Scientist: Which surface of the target does this minibinder cover?

Colleague: A patch of helices, strands and loops on an LGFP repeat-containing protein from Mycobacterium, where charged side chains lie among glycines and tryptophans. All structures and outcomes here are computed predictions, not measurements.

Scientist: The target sequence is: MTTSASAGSSATTSASAAAPSTQITGANGTAYTVQGPILDKYNSLDEKARKDLGAPTGNQQTNPDGGIYQQFDGGVIVYKTQAYVVWGKIRDKWNQLGGSQGKLGYPTSDEVDTPDGLKKSTFEHGTITWKPGDTEATATFS

The starting binder is: QRPLDMSSPFLREALDRYRRRLRALRAAGAGAGAFEALFETYWHRVRRYSDSPDDLRGFARRQ

Here is the predicted structure of the unmutated complex.
């Protein structure tokens, strides 16, 4: 037994104490780290949204501007100043337009239902709406 | 029921997995409860692309 190991390896968890962190096993059996504001968002989801989102499919990634995201089975959690979920046809349209690095920029809301029966997500520079049944979502720039 | 839009890469990946697991359950002679549980799991993936579970039921019938 190394004589210093127990004292130096005490349960301080200093390496992981800087931000909340956990391992979540993906559908492929690989454990991925979910941490910081992405983990906070994941834990804030209600049961239905968490089931819709599923498990991570990779570790978090950092964009050149410092924003971060993590891919999941059913969507992506994206953080710049606050974390939001992007999924479904709105995610497809957003990605077609370059995602967070495209003209619309980062999401500024989760997806919500409108009174008119649309799905809507807001972004730094516009919105995307989707009418269920339509082949594509519609972007509106602002 | 309406066809699910296979041009979405995320939806296609989910449907590919669902098809494989459907075929495995059929090969195993699984009971209705197993099929219902599998449907519920994959409806949570598909419901971001469809407002009707019949769209997923139609997909399953064609597999």
């Amino acid at each position: 037994m190394t004589t210093s190991a127990s004292a130096g390896s005490s349960a301080t968890t200093s390496a992981s104490a800087a931000a909340p962190s956990t391992q979540i096993t993906g559908a492929n059996g690989t454990a991925y780290t979910v941490q910081g504001p992405i983990l906070d968002k994941y834990n804030s989801l209600d049961e239905k949204a968490r089931k819709d989102l599923g498990a991570p499919t990779g570790n978090q990634q950092t964009n050149p501007d410092g924003g971060i995201y993590q891919q999941f089975d059913g969507g992506v959690i994206v953080y710049k100043t606050q974390a939001y979920v992007v999924w479904g046809k709105i995610r497809d349209k957003w990605n077609q337009l370059g995602g967070s690095q495209g003209k619309l920029g980062y999401p500024t809301s989760d997806e919500v239902d409108t009174p008119d029966g649309l799905k809507k997500s807001t972004f730094e520079h516009g919105t995307i709406t989707w009418k269920p049944g339509d082949t594509e979502a519609t972007a509106t720039f602002s | 029921q309406r066809p699910l839009d296979m041009s979405s890469p995320f939806l296609r990946e989910a449907l590919d997995r669902y098809r494989r697991r459907l075929r495995a359950l059929r090969a195993a002679g699984a009971g209705a409860g197993a099929f219902e549980a599998l449907f519920e799991t994959y409806w949570h993936r598909v419901r971001r692309y469809s407002d009707s579970p019949d769209d997923l039921r139609g997909f399953a019938r064609r597999q």

What happens with the binder mutations F10E and R17N?

Colleague: Predicted affinity decreases sharply. In the binder's first helix, Phe10 originally rests against target Arg91, and Arg17 forms a salt bridge with target Asp73. With the ring and the positive charge both gone, the candidate cannot be placed reliably.

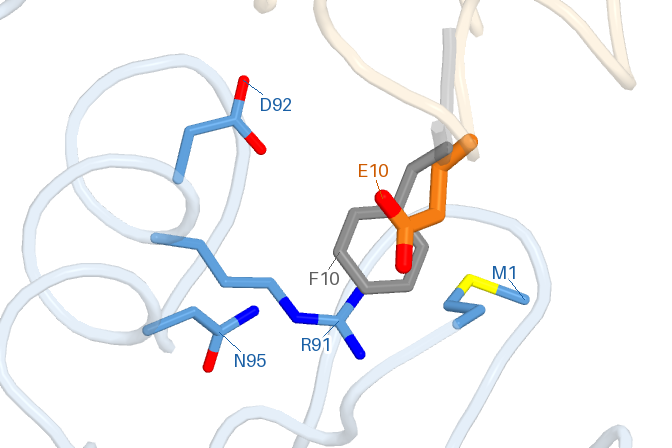
F10E is shown near target Arg91, Asp92 and Asn95, with the old side chain gray, the new one orange and target residues blue. Here and below, any dashes link polar atoms that lie close in one sampled model; the discussion ignores those that don't recur across predictions.

Scientist: What about P9V with R47F?

Colleague: It underperforms badly in silico, with no dependable pose. Binder Pro9 only grazes target Asp92, but Arg47, in the second helix, pairs with target Asp52. Phenylalanine cannot form that salt bridge, which may contribute.

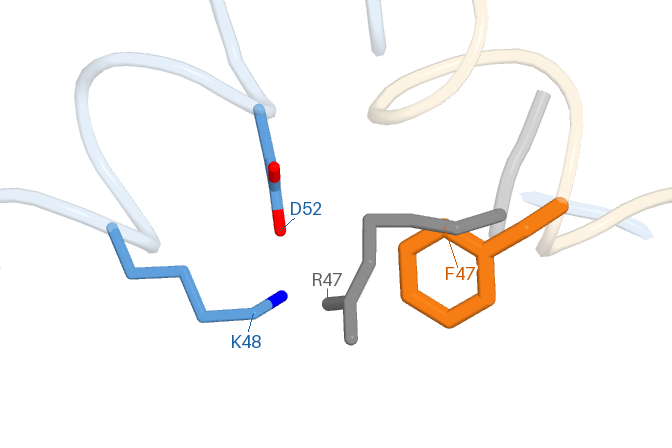
R47F is shown with target Lys48 and Asp52.

Scientist: And R48I with Y49T?

Colleague: Predicted affinity is far lower, and the placement is uncertain. In the loop after the second helix, binder Arg48 bridges target Asp52 and Glu111 and leans on Trp87, while binder Tyr49 covers target Gly88 and Lys89. Short, branched replacements probably cannot span that surface.

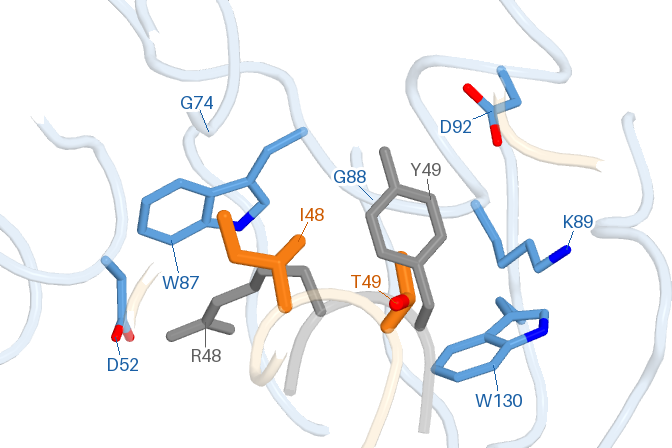
R48I and Y49T appear with target Asp52, Trp87, Gly88 and Lys89.

Scientist: Suppose R48I comes with P9N?

Colleague: That is also computed to be strongly unfavorable, with no settled pose. Binder Tyr49 stays this time, so suspicion falls on losing Arg48's salt bridges, though removing the rigid proline could matter too.

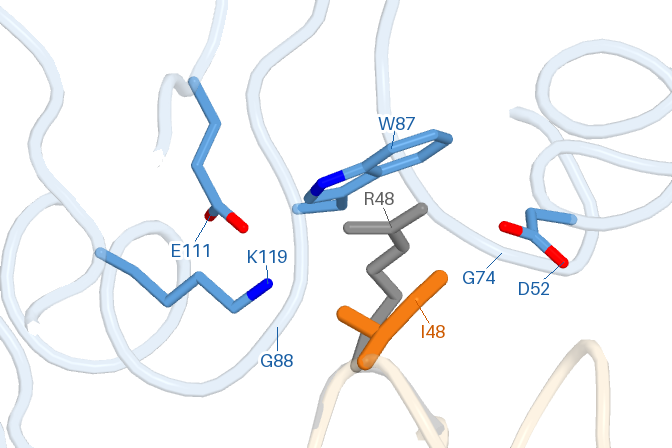
R48I is shown with target Asp52, Trp87 and Glu111.

Scientist: How do R47K and D51E fare?

Colleague: Predicted affinity drops steeply. Binder Arg47 originally pairs with target Asp52, and the binder's loop residue Asp51 touches target Pro132. Both charges survive, so side-chain shape may matter, but there is no trustworthy pose to check.

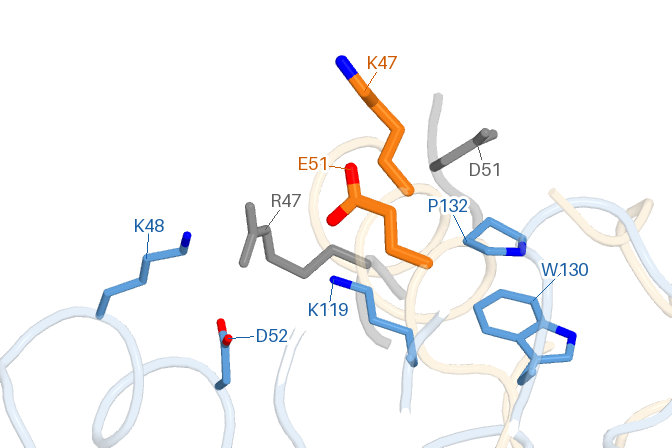
R47K and D51E are overlaid on the earlier pose, near target Asp52 and Pro132.

Scientist: What do F10Y and Y49R do?

Colleague: They underperform heavily in silico, leaving no reliable pose. One adds a hydroxyl to the ring beside target Arg91. The other replaces the ring over target Gly88 and Lys89 with a positive charge, which that lysine might repel.

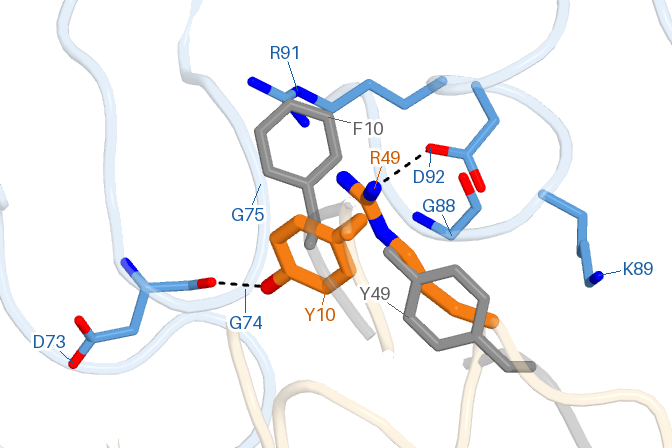
Y49R and F10Y appear with target Gly88, Lys89 and Arg91.

Scientist: And S8A with Y49L?

Colleague: Predicted affinity is much lower, and the binding mode is unresolved. Alanine cannot make the hydrogen bond from the binder's loop residue Ser8 to target Asp92, and leucine lacks tyrosine's flat face for target Gly88 and Lys89. Either loss could be responsible.

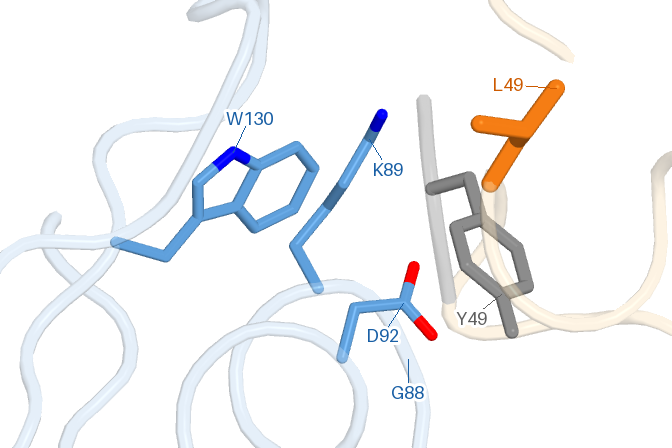
Y49L is shown with target Gly88, Lys89 and Asp92.

Scientist: What about F10W with R45K?

Colleague: The pair is computed to be very unfavorable, with no clear placement. Binder Arg45, in the second helix, pairs with target Asp73 and hydrogen-bonds to the backbone of target Lys51. Lysine may not manage both, although the larger ring facing target Arg91 complicates the reading.

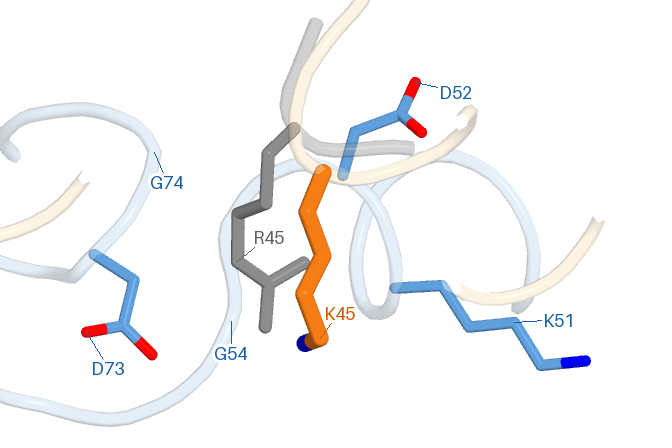
R45K is shown with target Lys51 and Asp73.

Scientist: How about D5M and R17F?

Colleague: Predicted affinity decreases. Binder Asp5, in the opening loop, and Arg17 originally form salt bridges with target Lys89 and Asp73, respectively. Neither hydrophobic replacement keeps a lasting contact, consistent with those partners preferring opposite charges.

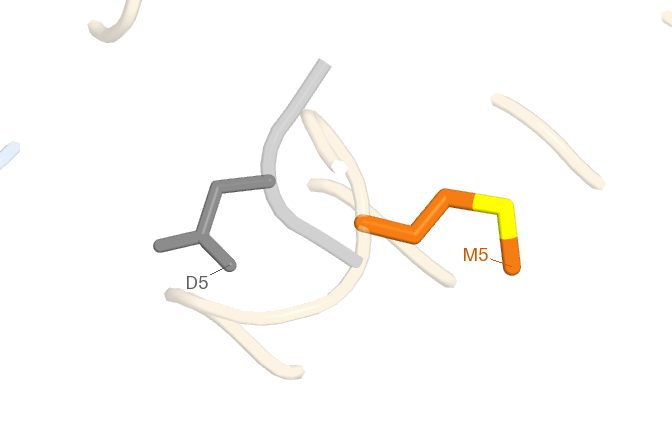
D5M is shown with the old binder overlaid on the new pose and no target residue close enough to draw.

Scientist: And R47K with S50F?

Colleague: This candidate underperforms in silico. Binder Lys47 keeps the bridge to target Asp52, but Phe50, in the loop, loses serine's faint touch on target Trp130. Binder Phe10 and Arg48 gain packing, while Arg45 loses its hydrogen bond to target Lys51, a possible cost.

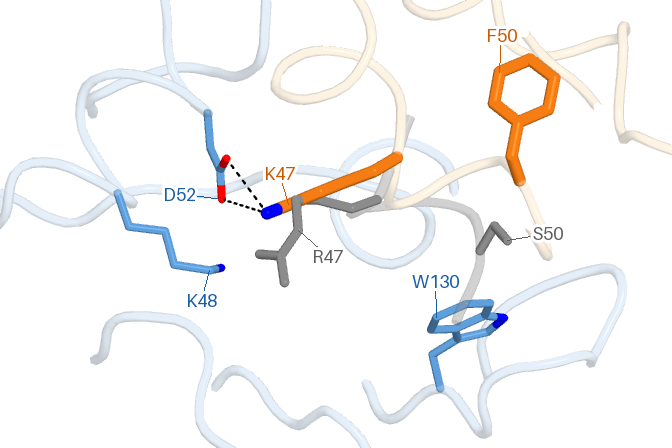
R47K and S50F appear with target Lys48, Asp52 and Trp130.

Scientist: What if F10D accompanies R45K?

Colleague: Predicted affinity falls a long way, and no convincing pose emerges. Aspartate might attract target Arg91, but it gives up the ring's packing. Both R45K candidates also change binder Phe10, so the effects remain entangled.

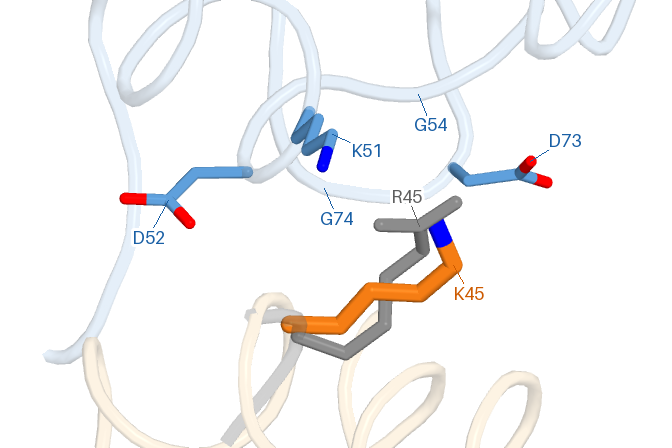
R45K appears near target Lys51, Asp52 and Asp73.

Scientist: What about P9Y and D51L?

Colleague: They are computed to be highly unfavorable. The original binder residues brush target Asp92 and touch target Pro132, respectively. The candidate has no dependable pose, and those modest contacts do not explain why.

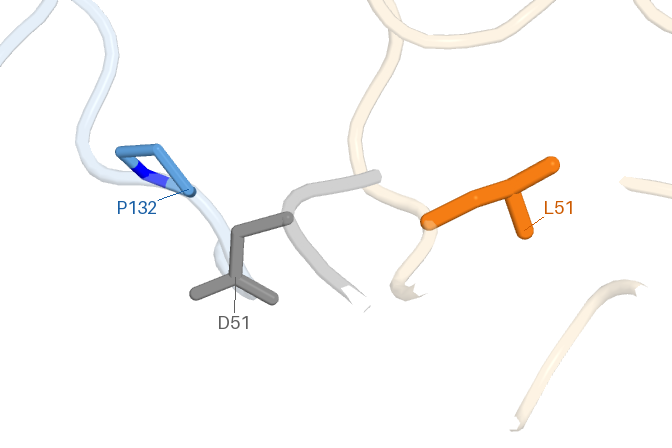
D51L is overlaid on the earlier pose beside target Pro132.

Scientist: And W43Y with D51Y?

Colleague: Predicted affinity increases greatly, and this becomes the current lead. Binder position 43, in the second helix, has no persistent target contact before or after, and Tyr51 gives up aspartate's contact with target Pro132. Elsewhere, binder Phe10, Arg47 and Arg48 gain packing against target Asn95, Lys48 and Asp52, respectively. The benefit may be indirect, and neither mutation can be credited alone.

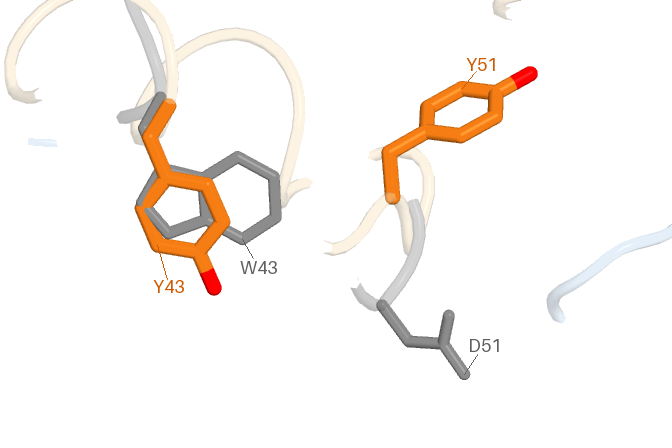
D51Y and W43Y are shown with the old binder overlaid on the new pose and no target residue close enough to draw.

Scientist: From that lead, what do E40D and H44M do?

Colleague: Predicted affinity is lower. In the binder's second helix, Asp40 loses glutamate's slight contact with target Lys51. Met44 still lies against that lysine but lacks histidine's hydrogen bond to target Asp52, suggesting that packing alone is less useful here.

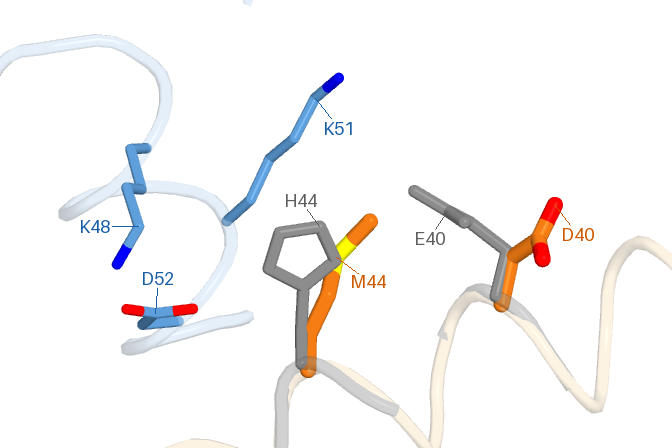
H44M and E40D appear with target Lys48, Lys51 and Asp52.

Scientist: How do R17E and R45E fare?

Colleague: They underperform the current lead by a wide margin in silico, with no reliable placement. Both binder arginines form salt bridges with target Asp73, so reversing their charges probably turns attraction into repulsion.

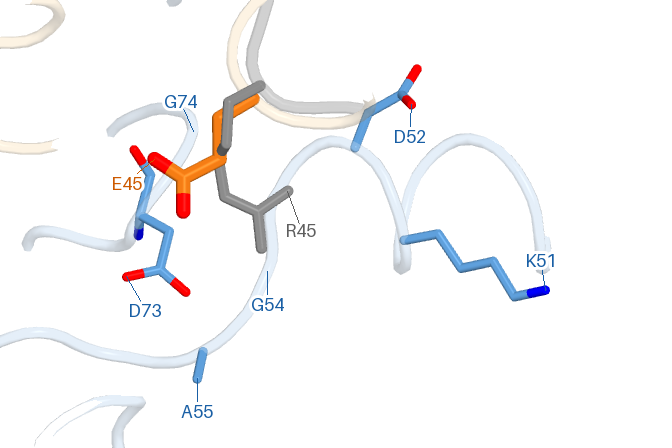
R45E is shown with target Lys51, Asp52 and Asp73.

Scientist: What about D16E with P53R?

Colleague: This candidate outperforms the current lead in silico and replaces it. Neither binder position, in the first and third helices respectively, holds a target contact before or after, and binder Arg17 loses its salt bridge to target Asp73. The contacts do not explain the gain.

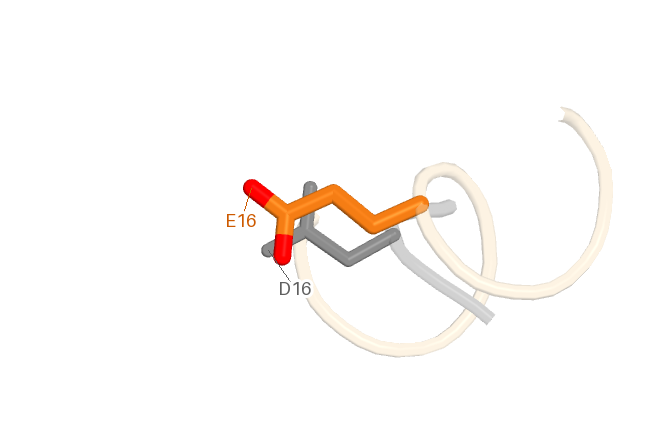
D16E is shown with no target residue close enough to draw.

Scientist: And F10W with R48N on that lead?

Colleague: The combination is computed to be unfavorable. Binder Trp10 keeps contact with target Arg91 and Asn95 and adds Asp92. Binder Asn48 still meets target Trp87 and hydrogen-bonds to the backbones of target Asp52 and Gly74, but the salt bridges to Asp52 and Glu111 disappear. That loss may outweigh the additions.

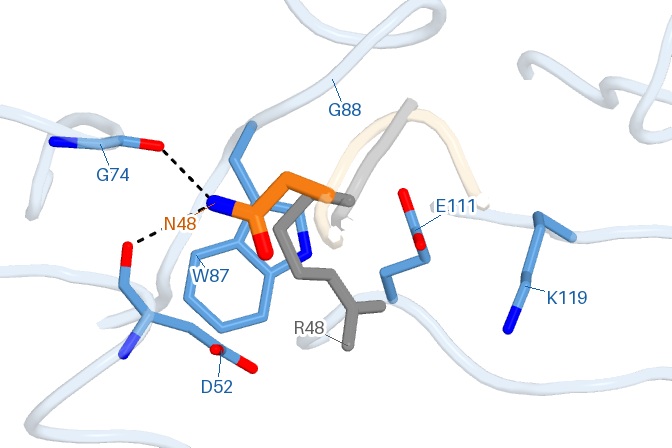
R48N is shown with target Asp52, Gly74, Trp87 and Glu111.

Scientist: Which design is best overall?

Colleague: The one carrying W43Y, D51Y, D16E and P53R. Its predicted affinity is far higher than the starting binder's, and its interface is modelled with confidence. Its sequence is: QRPLDMSSPFLREALERYRRRLRALRAAGAGAGAFEALFETYYHRVRRYSYSRDDLRGFARRQ

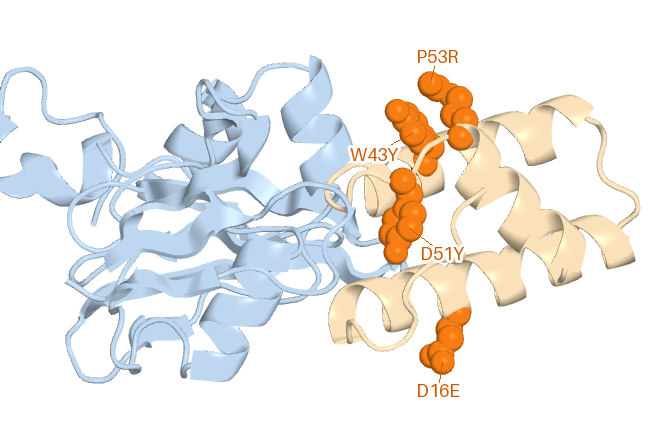
The final complex shows the target in pale blue and the binder in pale orange, with side chains changed from the start as orange spheres.

Scientist: So what does this target want from a binder?

Colleague: The predictions favor a cluster of basic and hydrogen-bonding side chains around target Asp52. Binder His44 hydrogen-bonds to it, Arg47 and Arg48 form salt bridges with it, and Arg48 also reaches target Glu111 and Trp87. Beside them, binder Arg45 holds the backbone of target Lys51 and lies against Asp73.

They also favor keeping two aromatic rings, binder Phe10 against target Arg91 and Asn95, and binder Tyr49 over target Gly88 and Lys89. Small polar residues complete the interface, with binder Asp5, Ser8 and Ser50 meeting target Lys89, Asp92 and Trp130, respectively.

The predictions argue against acids facing target Asp73, hydrophobic replacements for salt bridges, and assuming that lysine can stand in for arginine. Because the mutations come in pairs, these individual preferences are inferences. The favored designs keep the central contacts and vary positions whose new side chains make no lasting contact with the target.